# A nanobody at the phenylalanine loop of an AbiV protein

A phenylalanine sits in a loop of the target, an AbiV family abortive infection protein from Lactobacillaceae, just along the chain from a cluster of acidic residues. The binder is a nanobody that covers both features. All structures and outcomes here are model predictions, and experiments might show different effects on binding.

Target sequence: MADFDEVKKLFENTTKFRIRGSEEFNRAIDHVVGQLVDSFTLLENGSYGSAVFLSITAMEETAKTTYAISLPYDPETKKKKEHLVNHTEKHNLAISPVFQLGSRLPDTIGAEKVEEMIEWTHTKQLLEIRNKAVYWEPVEENPTFPNDVFDKRFAQELLMFAIESFDDNLVGFSNYSIELSDKTDDLFDKIRQSYILN

Starting nanobody: QVQLVETGGGSVQAGDSLTLSCAASERDVSIASMGWYRQVPGKEREPVAALRWNGGGANYADSVEGRFTISRDNAKNTMYLRMSSLKPEDTAVYYCAALVRTPDGRHKMYWGQGTQVTVSS

Folding the sequences together gives this model.
Amino acid sequence: MADFDEVKKLFENTTKFRIRGSEEFNRAIDHVVGQLVDSFTLLENGSYGSAVFLSITAMEETAKTTYAISLPYDPETKKKKEHLVNHTEKHNLAISPVFQLGSRLPDTIGAEKVEEMIEWTHTKQLLEIRNKAVYWEPVEENPTFPNDVFDKRFAQELLMFAIESFDDNLVGFSNYSIELSDKTDDLFDKIRQSYILN
Amino acid sequence: QVQLVETGGGSVQAGDSLTLSCAASERDVSIASMGWYRQVPGKEREPVAALRWNGGGANYADSVEGRFTISRDNAKNTMYLRMSSLKPEDTAVYYCAALVRTPDGRHKMYWGQGTQVTVSS
């Protein structure tokens, strides 16, 4: 199939996925933070399915960026490149770093919920959530649309999780990332304030 | 609180290599990343390289990419900067830094005392 050949060509050269230096890195994290901010905008407009989808996409882009700065210059990293194609492995990579670096997420949504969300990446459930966030489904006489499945509280939890995934994985690799984390910290606080009032 | 101790600075000739070390003492801290900064007298401190403390990965300033390698030894709680193909413009005081994530999710930077690197033409 031409599609399989195109995908294989895309990931056969490990050097194309390596981020080289602070300029490339800073552009990648601008992209991720842009998606987090856009997810918040969608959330504020009541577009919960779209906010959920974009939050998960931001986690995938976090994982891709984490992988790109982890690559040695080595042709043998071809096996690791498969993480950039497989959504489930990107979700797992996005949470692989330590969620023990701070407590604001478990203090906000509860440690049990955080553990549940981490488990979603191990059991492909985050992939299922991602698909439900964008596609309506015919279920007998009761079709299901994204805003039937996802509410404000769920979208808030997932966006806060995505922010922490970004923070734990990518903040600290440049001065700019530390400066940018002030913006995502403020975003977390805005979501938290609305969340705890519910 | 984190205490950082740099070693390995010195004087070398252009083209030489040098390795800096930074030993971190830890007491109930969540280190997110560690890195090296450098400062030339009369200029601001600038980032050189950083690594994610857990899970690997490194990023470099554009001026040192391909010449410098940052690494760590988890058993010794020590970070290294291997500097190769050194140039006179690499002359600076090099500082070890640790970025610690506080419980509220924000960050605090800790610094070492600095070690001089001088590269002669």
């Amino acid at each position: 199939m031409a599609d399989f050949d195109e995908v294989k060509k895309l990931f056969e050269n490990t050097t194309k996925f390596r981020i080289r230096g602070s300029e490339e890195f800073n552009r990648a994290i601008d992209h991720v933070v842009g998606q987090l901010v856009d997810s918040f905008t969608l959330l504020e407009n009541g577009s919960y399915g779209s906010a959920v989808f974009l939050s998960i996409t931001a986690m995938e882009e976090t994982a891709k960026t984490t992988y790109a700065i982890s690559l040695p210059y080595d042709p043998e990293t071809k096996k690791k490149k498969e993480h950039l194609v497989n959504h489930t492995e990107k979700h797992n990579l996005a949470i692989s770093p330590v969620f023990q670096l701070g407590s604001r997420l478990p203090d906000t949504i509860g440690a049990e919920k955080v553990e549940e969300m981490i488990e979603w990446t191990h059991t492909k459930q985050l992939l299922e959530i991602r698909n439900k966030a964008v596609y309506w489904e015919p279920v007998e006489e009761n079709p299901t649309f994204p805003n039937d499945v996802f509410d404000k509280r769920f979208a808030q939890e997932l966006l806060m999780f995505a922010i922490e995934s970004f923070d734990d994985n990518l903040v600290g690799f440049s001065n700019y990332s530390i400066e940018l984390s002030d913006k995502t910290d403020d975003l977390f606080d805005k979501i938290r304030q609305s969340y705890i009032l519910n | 609180q984190v205490q950082l101790v740099e070693t390995g600075g010195g004087s070398v000739q252009a083209g030489d290599s040098l390795t800096l070390s930074c030993a971190a003492s830890e007491r109930d801290v969540s280190i997110a990343s560690m890195g090296w900064y450098r400062q030339v007298p009369g200029k601001e401190r600038e980032p050189v390289a950083a690594l994610r403390w857990n899970g690997g990965g490194a990023n470099y300033a554009d001026s040192v990419e391909g010449r410098f390698t940052i690494s760590r030894d988890n058993a010794k709680n020590t970070m290294y900067l291997r500097m190769s193909s050194l140039k006179p413009e690499d002359t600076a005081v090099y500082y070890c830094a640790a970025l610690v994530r506080t419980p509220d999710g924000r960050h605090k930077m800790y610094w070492g005392q600095g070690t001089q690197v001088t590269v002669s033409s």

Residues are numbered sequentially along each chain, without an antibody numbering scheme. The target's phenylalanine is Phe173, and the nanobody's CDR2 lies against it. CDR3 reaches the target's Val171, Ile178 and acidic side chains from Glu164 to Asp189. Each trial makes substitutions in the running best, initially the starting nanobody, and is compared with it.

## CDR3 and the CDR1 edge

Trial 1 makes Leu99→Phe and Thr102→Ile in CDR3. The leucine rests against the target's Val171 and Ile178, while the threonine grazes its Gly102. Predicted affinity decreases, and the pair is dropped. Phe99 keeps the leucine's partners and adds the target's Gly172, and Ile102 remains peripheral. The ring may fit less well than a branched chain, though either substitution could be responsible.

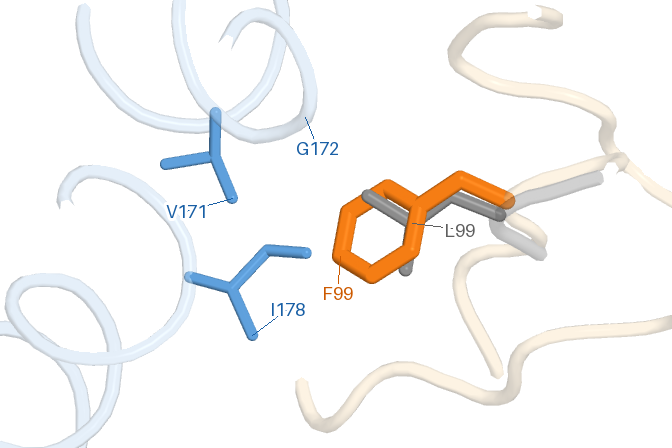
Leu99→Phe beside Val171, Gly172 and Ile178, with the old side chain in gray, the new one in orange and target residues in blue. Each close-up shows one of several predicted models, with close polar atoms joined by dashes; a bond that most other predictions lack is treated as absent in the text.

In trial 2, Ser30→Ile replaces a CDR1 residue that touches the target's Leu101 and hydrogen-bonds to its backbone. The substitution is predicted to be tolerated, without gain, and is not kept. Ile30 only brushes the target's Gln100, suggesting that the serine's bond contributes little.

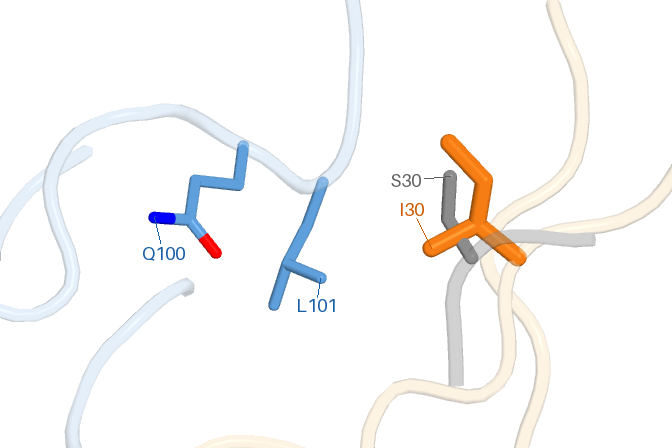
Ser30→Ile with the target's Gln100 and Leu101.

Trial 3 tests His107→Tyr in CDR3, where the histidine hydrogen-bonds to the target's Asp167 and lies against Val171. Predicted affinity is essentially unchanged, so histidine stays. The tyrosine bonds to the backbone of Asp167 and meets Val171 and Ser181. Nearby, the binder's Arg101 loses its close packing with Asp167 and its Pro103 loses a hydrogen bond to the target's Ser103, so gains and losses may cancel.

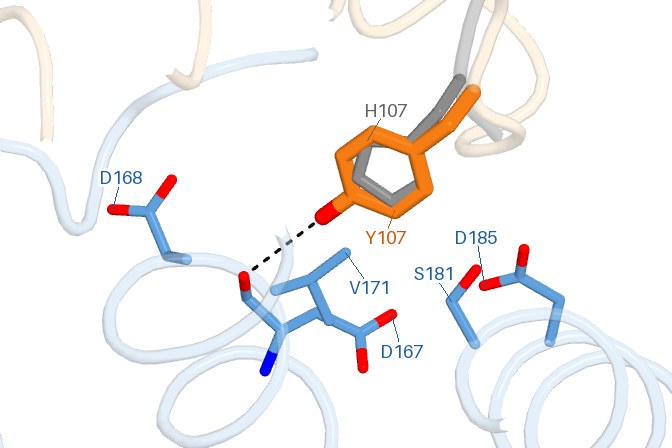
His107→Tyr among the target's Asp167, Val171 and Ser181.

Trial 4 combines Ser30→Tyr with His107→Arg, replacing the same partners of the target's Leu101 and Asp167. The design is predicted to bind about as tightly as the running best, which stands. Tyr30 leans on the target's Gln100. Arg107 forms salt bridges with Asp167 and Asp185, hydrogen-bonds to Ser181 and still touches Val171. However, the binder's Arg101 loses its bridge to Asp168, so the extra charge may largely redistribute interactions.

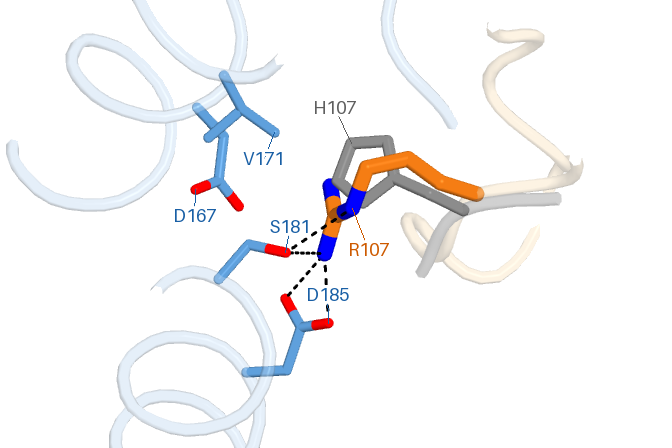
His107→Arg with the target's Asp167, Val171, Ser181 and Asp185.

Trial 5 pairs Leu99→Tyr with Arg106→Met. The leucine contacts the target's Val171 and Ile178, and the arginine forms salt bridges with Asp185, Asp186 and Asp189. The pair is predicted to be severely damaging and is discarded. The model cannot place this binder reliably, so no new contacts can be described. Crowding at position 99 and the loss of a charge facing acidic residues are both plausible causes.

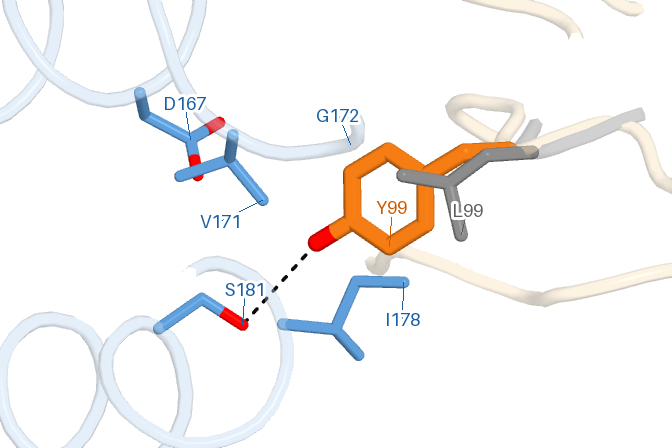
Leu99→Tyr near the target's Val171, Gly172 and Ile178.

## The loops around the central patch

Trial 6 introduces Gly55→Phe in CDR2 and Gly105→Lys in CDR3. The first glycine has no consistent partner, and the second skims the target's Arg104, Asp167 and Asp185. This design is predicted to bind more weakly and is set aside. Phe55 reaches the target's Val98, Lys105 lies against Arg104, and the binder's Arg101 and Pro103 lose the same contacts as in trial 3. Adjacent positive charges or reduced loop flexibility could account for the decline.

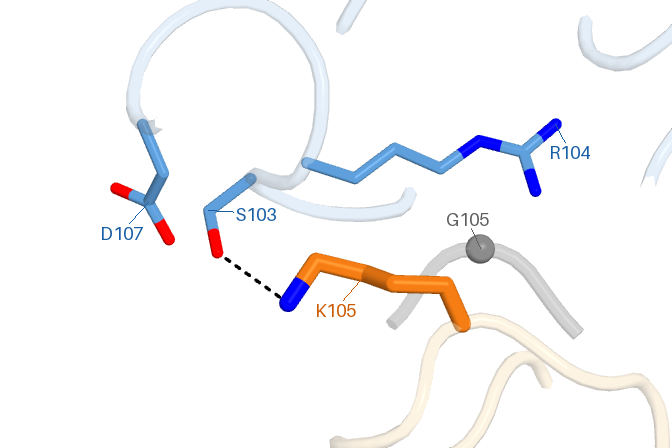
Gly105→Lys beside the target's Ser103, Arg104 and Asp107.

Trial 7 makes Ser33→Val in CDR1 and Asn54→Gln in CDR2. The serine touches the target's Gly172 and hydrogen-bonds to its backbone, while the asparagine has no lasting contact. Predicted affinity increases, and this design becomes the running best. Val33 sits against Gly172 without the hydrogen bond, and Gln54 lightly touches the target's Pro97 and Val98. The framework's Glu65 loses its salt bridge to the target's Arg18. Valine may suit the largely nonpolar surface, but neither substitution is tested alone.

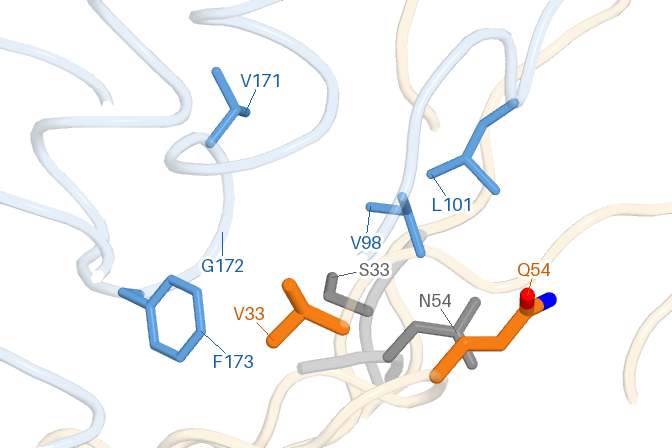
Ser33→Val and Asn54→Gln with the target's Val98, Gly172 and Phe173.

In trial 8, Leu99→Ala accompanies Gly105→Pro. The leucine still lies on the target's Val171 and Ile178, and the glycine's backbone now hydrogen-bonds to Arg104. Predicted affinity decreases sharply, and both are rejected. Ala99 reaches only the target's Gly172, and Pro105 has no steady partner. The binder shifts, regaining the Arg18 bridge but pulling its Tyr37 and Pro47 away from the target's Asn175. Alanine probably leaves a gap, and proline, lacking an amide hydrogen, may disrupt the loop.

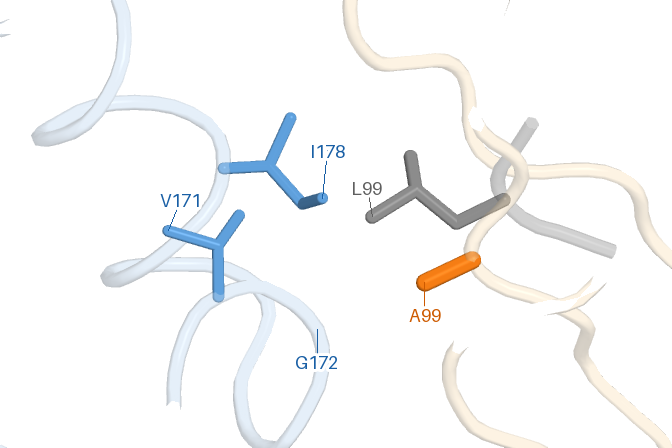
Leu99→Ala with the target's Val171, Gly172 and Ile178.

Trial 9 joins Gly57→Pro to Gly105→Pro. Gly57, in CDR2, grazes the target's Ile69, Ser70 and Phe173, while Gly105 has its backbone bond to Arg104. The result is predicted to bind far more weakly and is not retained. Pro57 presses against those same residues and Thr66, but Pro105 again makes no stable contact. The binder moves, and the target's Glu164 pairs with the binder's Arg106 instead of Arg101. Proline at 105 is common to this trial and the previous one, making it a likely but unproven cause.

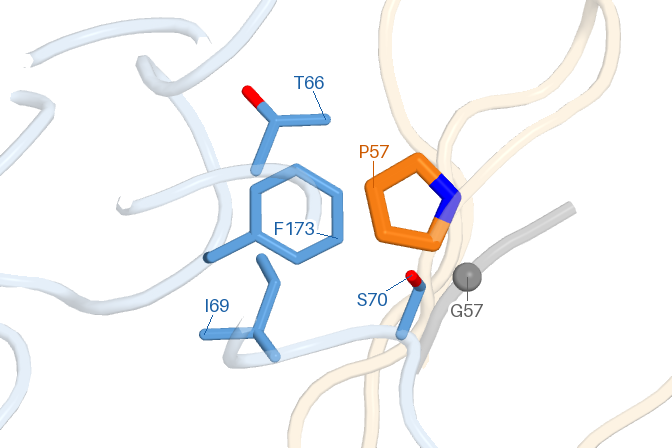
Gly57→Pro among the target's Thr66, Ile69, Ser70 and Phe173.

Trial 10 places Gly55→Trp and Ala58→Phe in CDR2. The glycine now just reaches the target's Pro97, and the alanine makes a backbone-to-backbone hydrogen bond with Ile69. The combination is predicted to be damaging and is dropped. Trp55 contacts and hydrogen-bonds to the target's Gln100, while Phe58 preserves the backbone bond. The contacts do not explain the loss, although, as in trial 6, the loop may prefer glycine at 55.

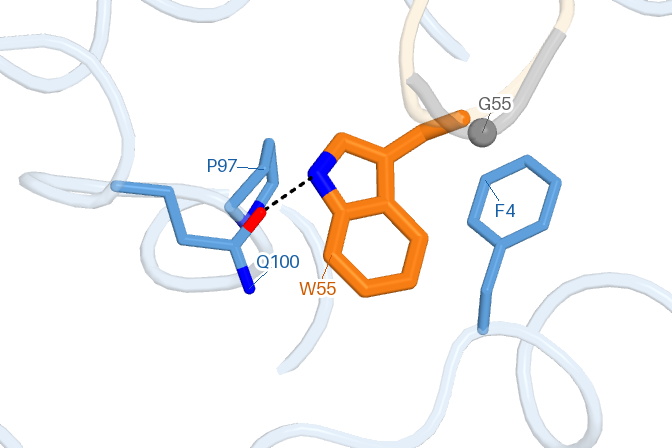
Gly55→Trp near the target's Phe4, Pro97 and Gln100.

Trial 11 tests Met109→Arg, at a CDR3 position in marginal contact with the target's Ile178. Predicted affinity holds level, and methionine remains. Arg109 hydrogen-bonds to the target's Asn175, a gain perhaps offset by the cost of stripping water from both groups.

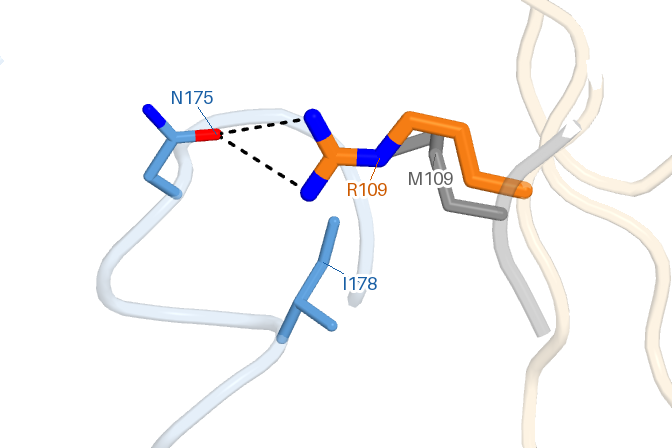
Met109→Arg with the target's Asn175 and Ile178.

Trial 12 makes Gln54→Ala and Gly57→Leu. The glutamine brushes the target's Pro97 and Val98, and the glycine skims Ile69, Ser70 and Phe173. The pair is predicted to be tolerated but brings no advantage, so the running best stands. Ala54 loses contact, while Leu57 settles against the glycine's neighbours. The binder shifts, gaining polar contacts at the target's Arg18 and Gly21 but losing packing at Asn175 and Asp167, apparently an even exchange.

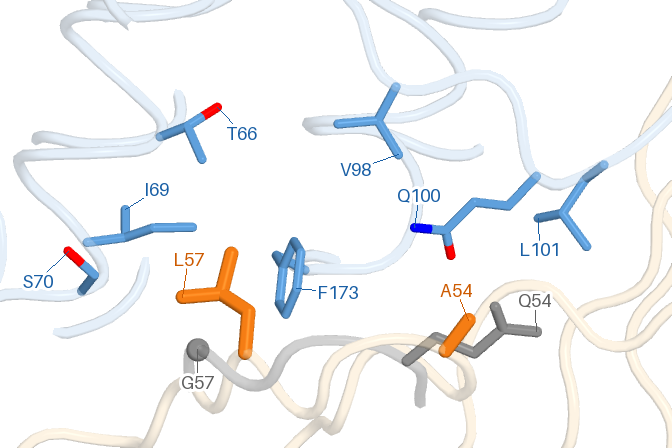
Gly57→Leu and Gln54→Ala with the target's Ile69, Ser70, Val98 and Phe173.

Trial 13 tries Ala32→Phe in CDR1, where the alanine lies at the fringe of the target's Leu101. The variant is predicted to bind more weakly, and alanine stays. Phe32 makes fuller contact with Leu101, which does not explain the result. The ring may be too bulky for the surrounding loops.

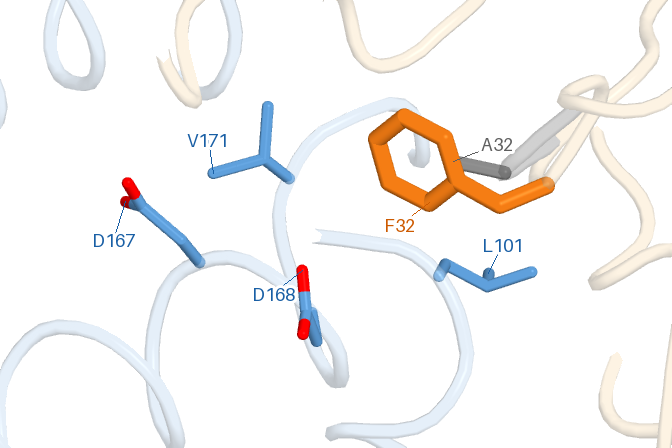
Ala32→Phe near the target's Leu101, Asp167, Asp168 and Val171.

## The surfaces around Phe173 and Val171

Trial 14 combines Gly56→Asp and Asn59→Leu in CDR2. The glycine has no regular partner, while the asparagine touches the target's Phe25 and Phe173 and hydrogen-bonds to the latter's backbone. This design is predicted to bind more tightly and becomes the running best. Leu59 gives up the bond and nestles against both rings and Gly21, while Asp56 only grazes the target's Ser70. A nonpolar side chain between aromatic residues is the likelier explanation, though the aspartate may contribute.

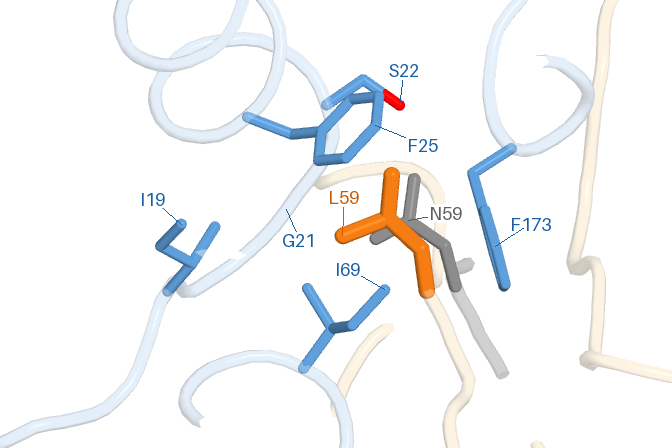
Asn59→Leu among the target's Gly21, Phe25 and Phe173.

Trial 15 makes His107→Phe, replacing the histidine that bonds to the target's Asp167 and touches Val171. The substitution is predicted to be advantageous and is carried forward. Phe107 lies against Asp167, Val171 and Ser181, and the binder's Arg106 exchanges a salt bridge with Asp186 for one with Asp185. Since tyrosine and arginine brought no gain, this site may reward a ring with no polar group to accommodate, although those trials used an earlier design.

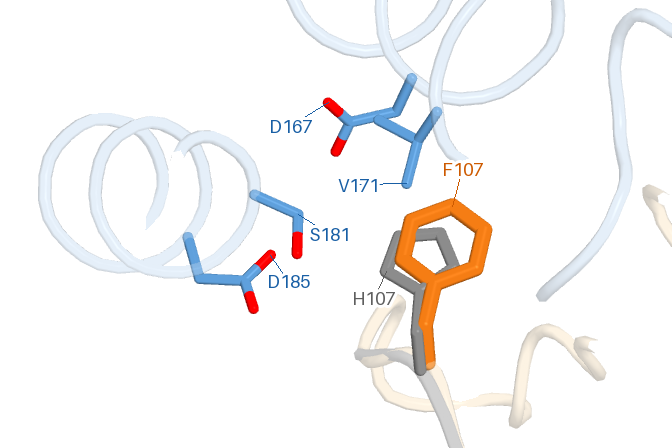
His107→Phe with the target's Asp167, Val171, Ser181 and Asp185.

Trial 16 pairs Ala58→Thr with Met109→Arg. The alanine has its backbone bond to the target's Ile69, and the methionine grazes Ile178. Predicted affinity stays about the same, and neither is adopted. Thr58 keeps the backbone bond, which needs no particular side chain. Arg109 touches Ile178 and bonds to Asn175, but the binder's Tyr37 loses its own bond to that asparagine, suggesting that one partner simply replaces another.

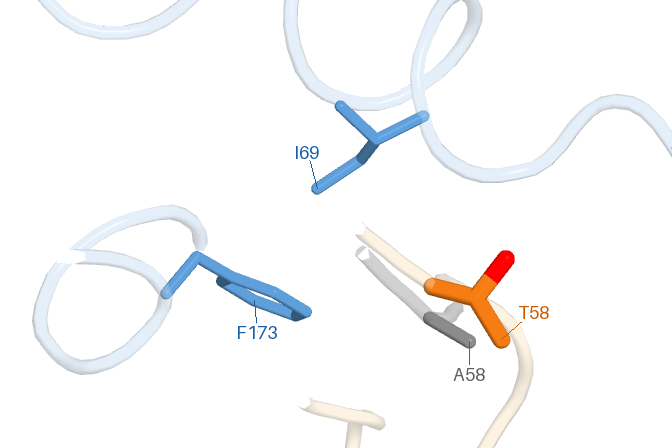
Ala58→Thr beside the target's Ile69 and Phe173.

## The interface as a whole

The best design is that of trial 15, carrying Ser33→Val, Asn54→Gln, Gly56→Asp, Asn59→Leu and His107→Phe. It is predicted to bind far more tightly than the starting nanobody, and its interface is modelled with confidence.

Final nanobody: QVQLVETGGGSVQAGDSLTLSCAASERDVSIAVMGWYRQVPGKEREPVAALRWQGDGALYADSVEGRFTISRDNAKNTMYLRMSSLKPEDTAVYYCAALVRTPDGRFKMYWGQGTQVTVSS

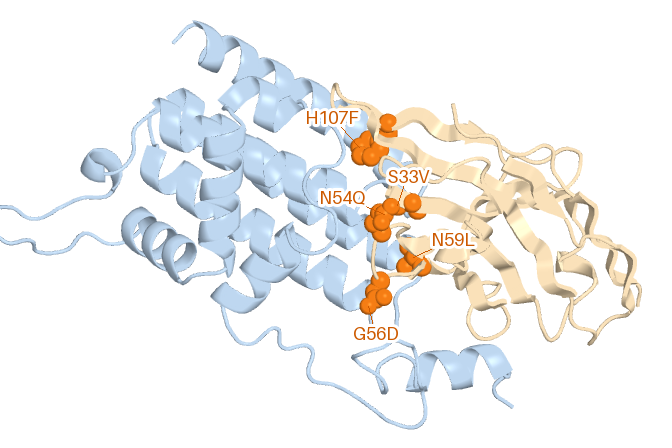
The final complex, with the target in pale blue, the binder in pale orange and side chains that differ from the start as orange spheres.

The predictions favor closely fitting nonpolar side chains over the target's Val171–Phe173 loop and neighbouring Phe25 and Ile178. On the binder, that means valine at 33, leucine at 59 and 99, and phenylalanine at 107, although only the last is supported by a single substitution. Around this core, the favored design keeps Arg101 and Arg106 facing the target's acidic residues, Tyr37 bonded to Asn175, and backbone bonds from Ala58 to Ile69 and from Pro103 to Ser103 and Arg104.

The predictions argue against a large ring at binder position 32 and, from paired substitutions only, against aromatics at 55, an aromatic or alanine at 99, removal of the charge at 106, and replacement of Gly105, especially by proline. Additional hydrogen bonds and salt bridges bring no predicted gain where tried. Each improvement instead gives up a side-chain hydrogen bond for nonpolar contact.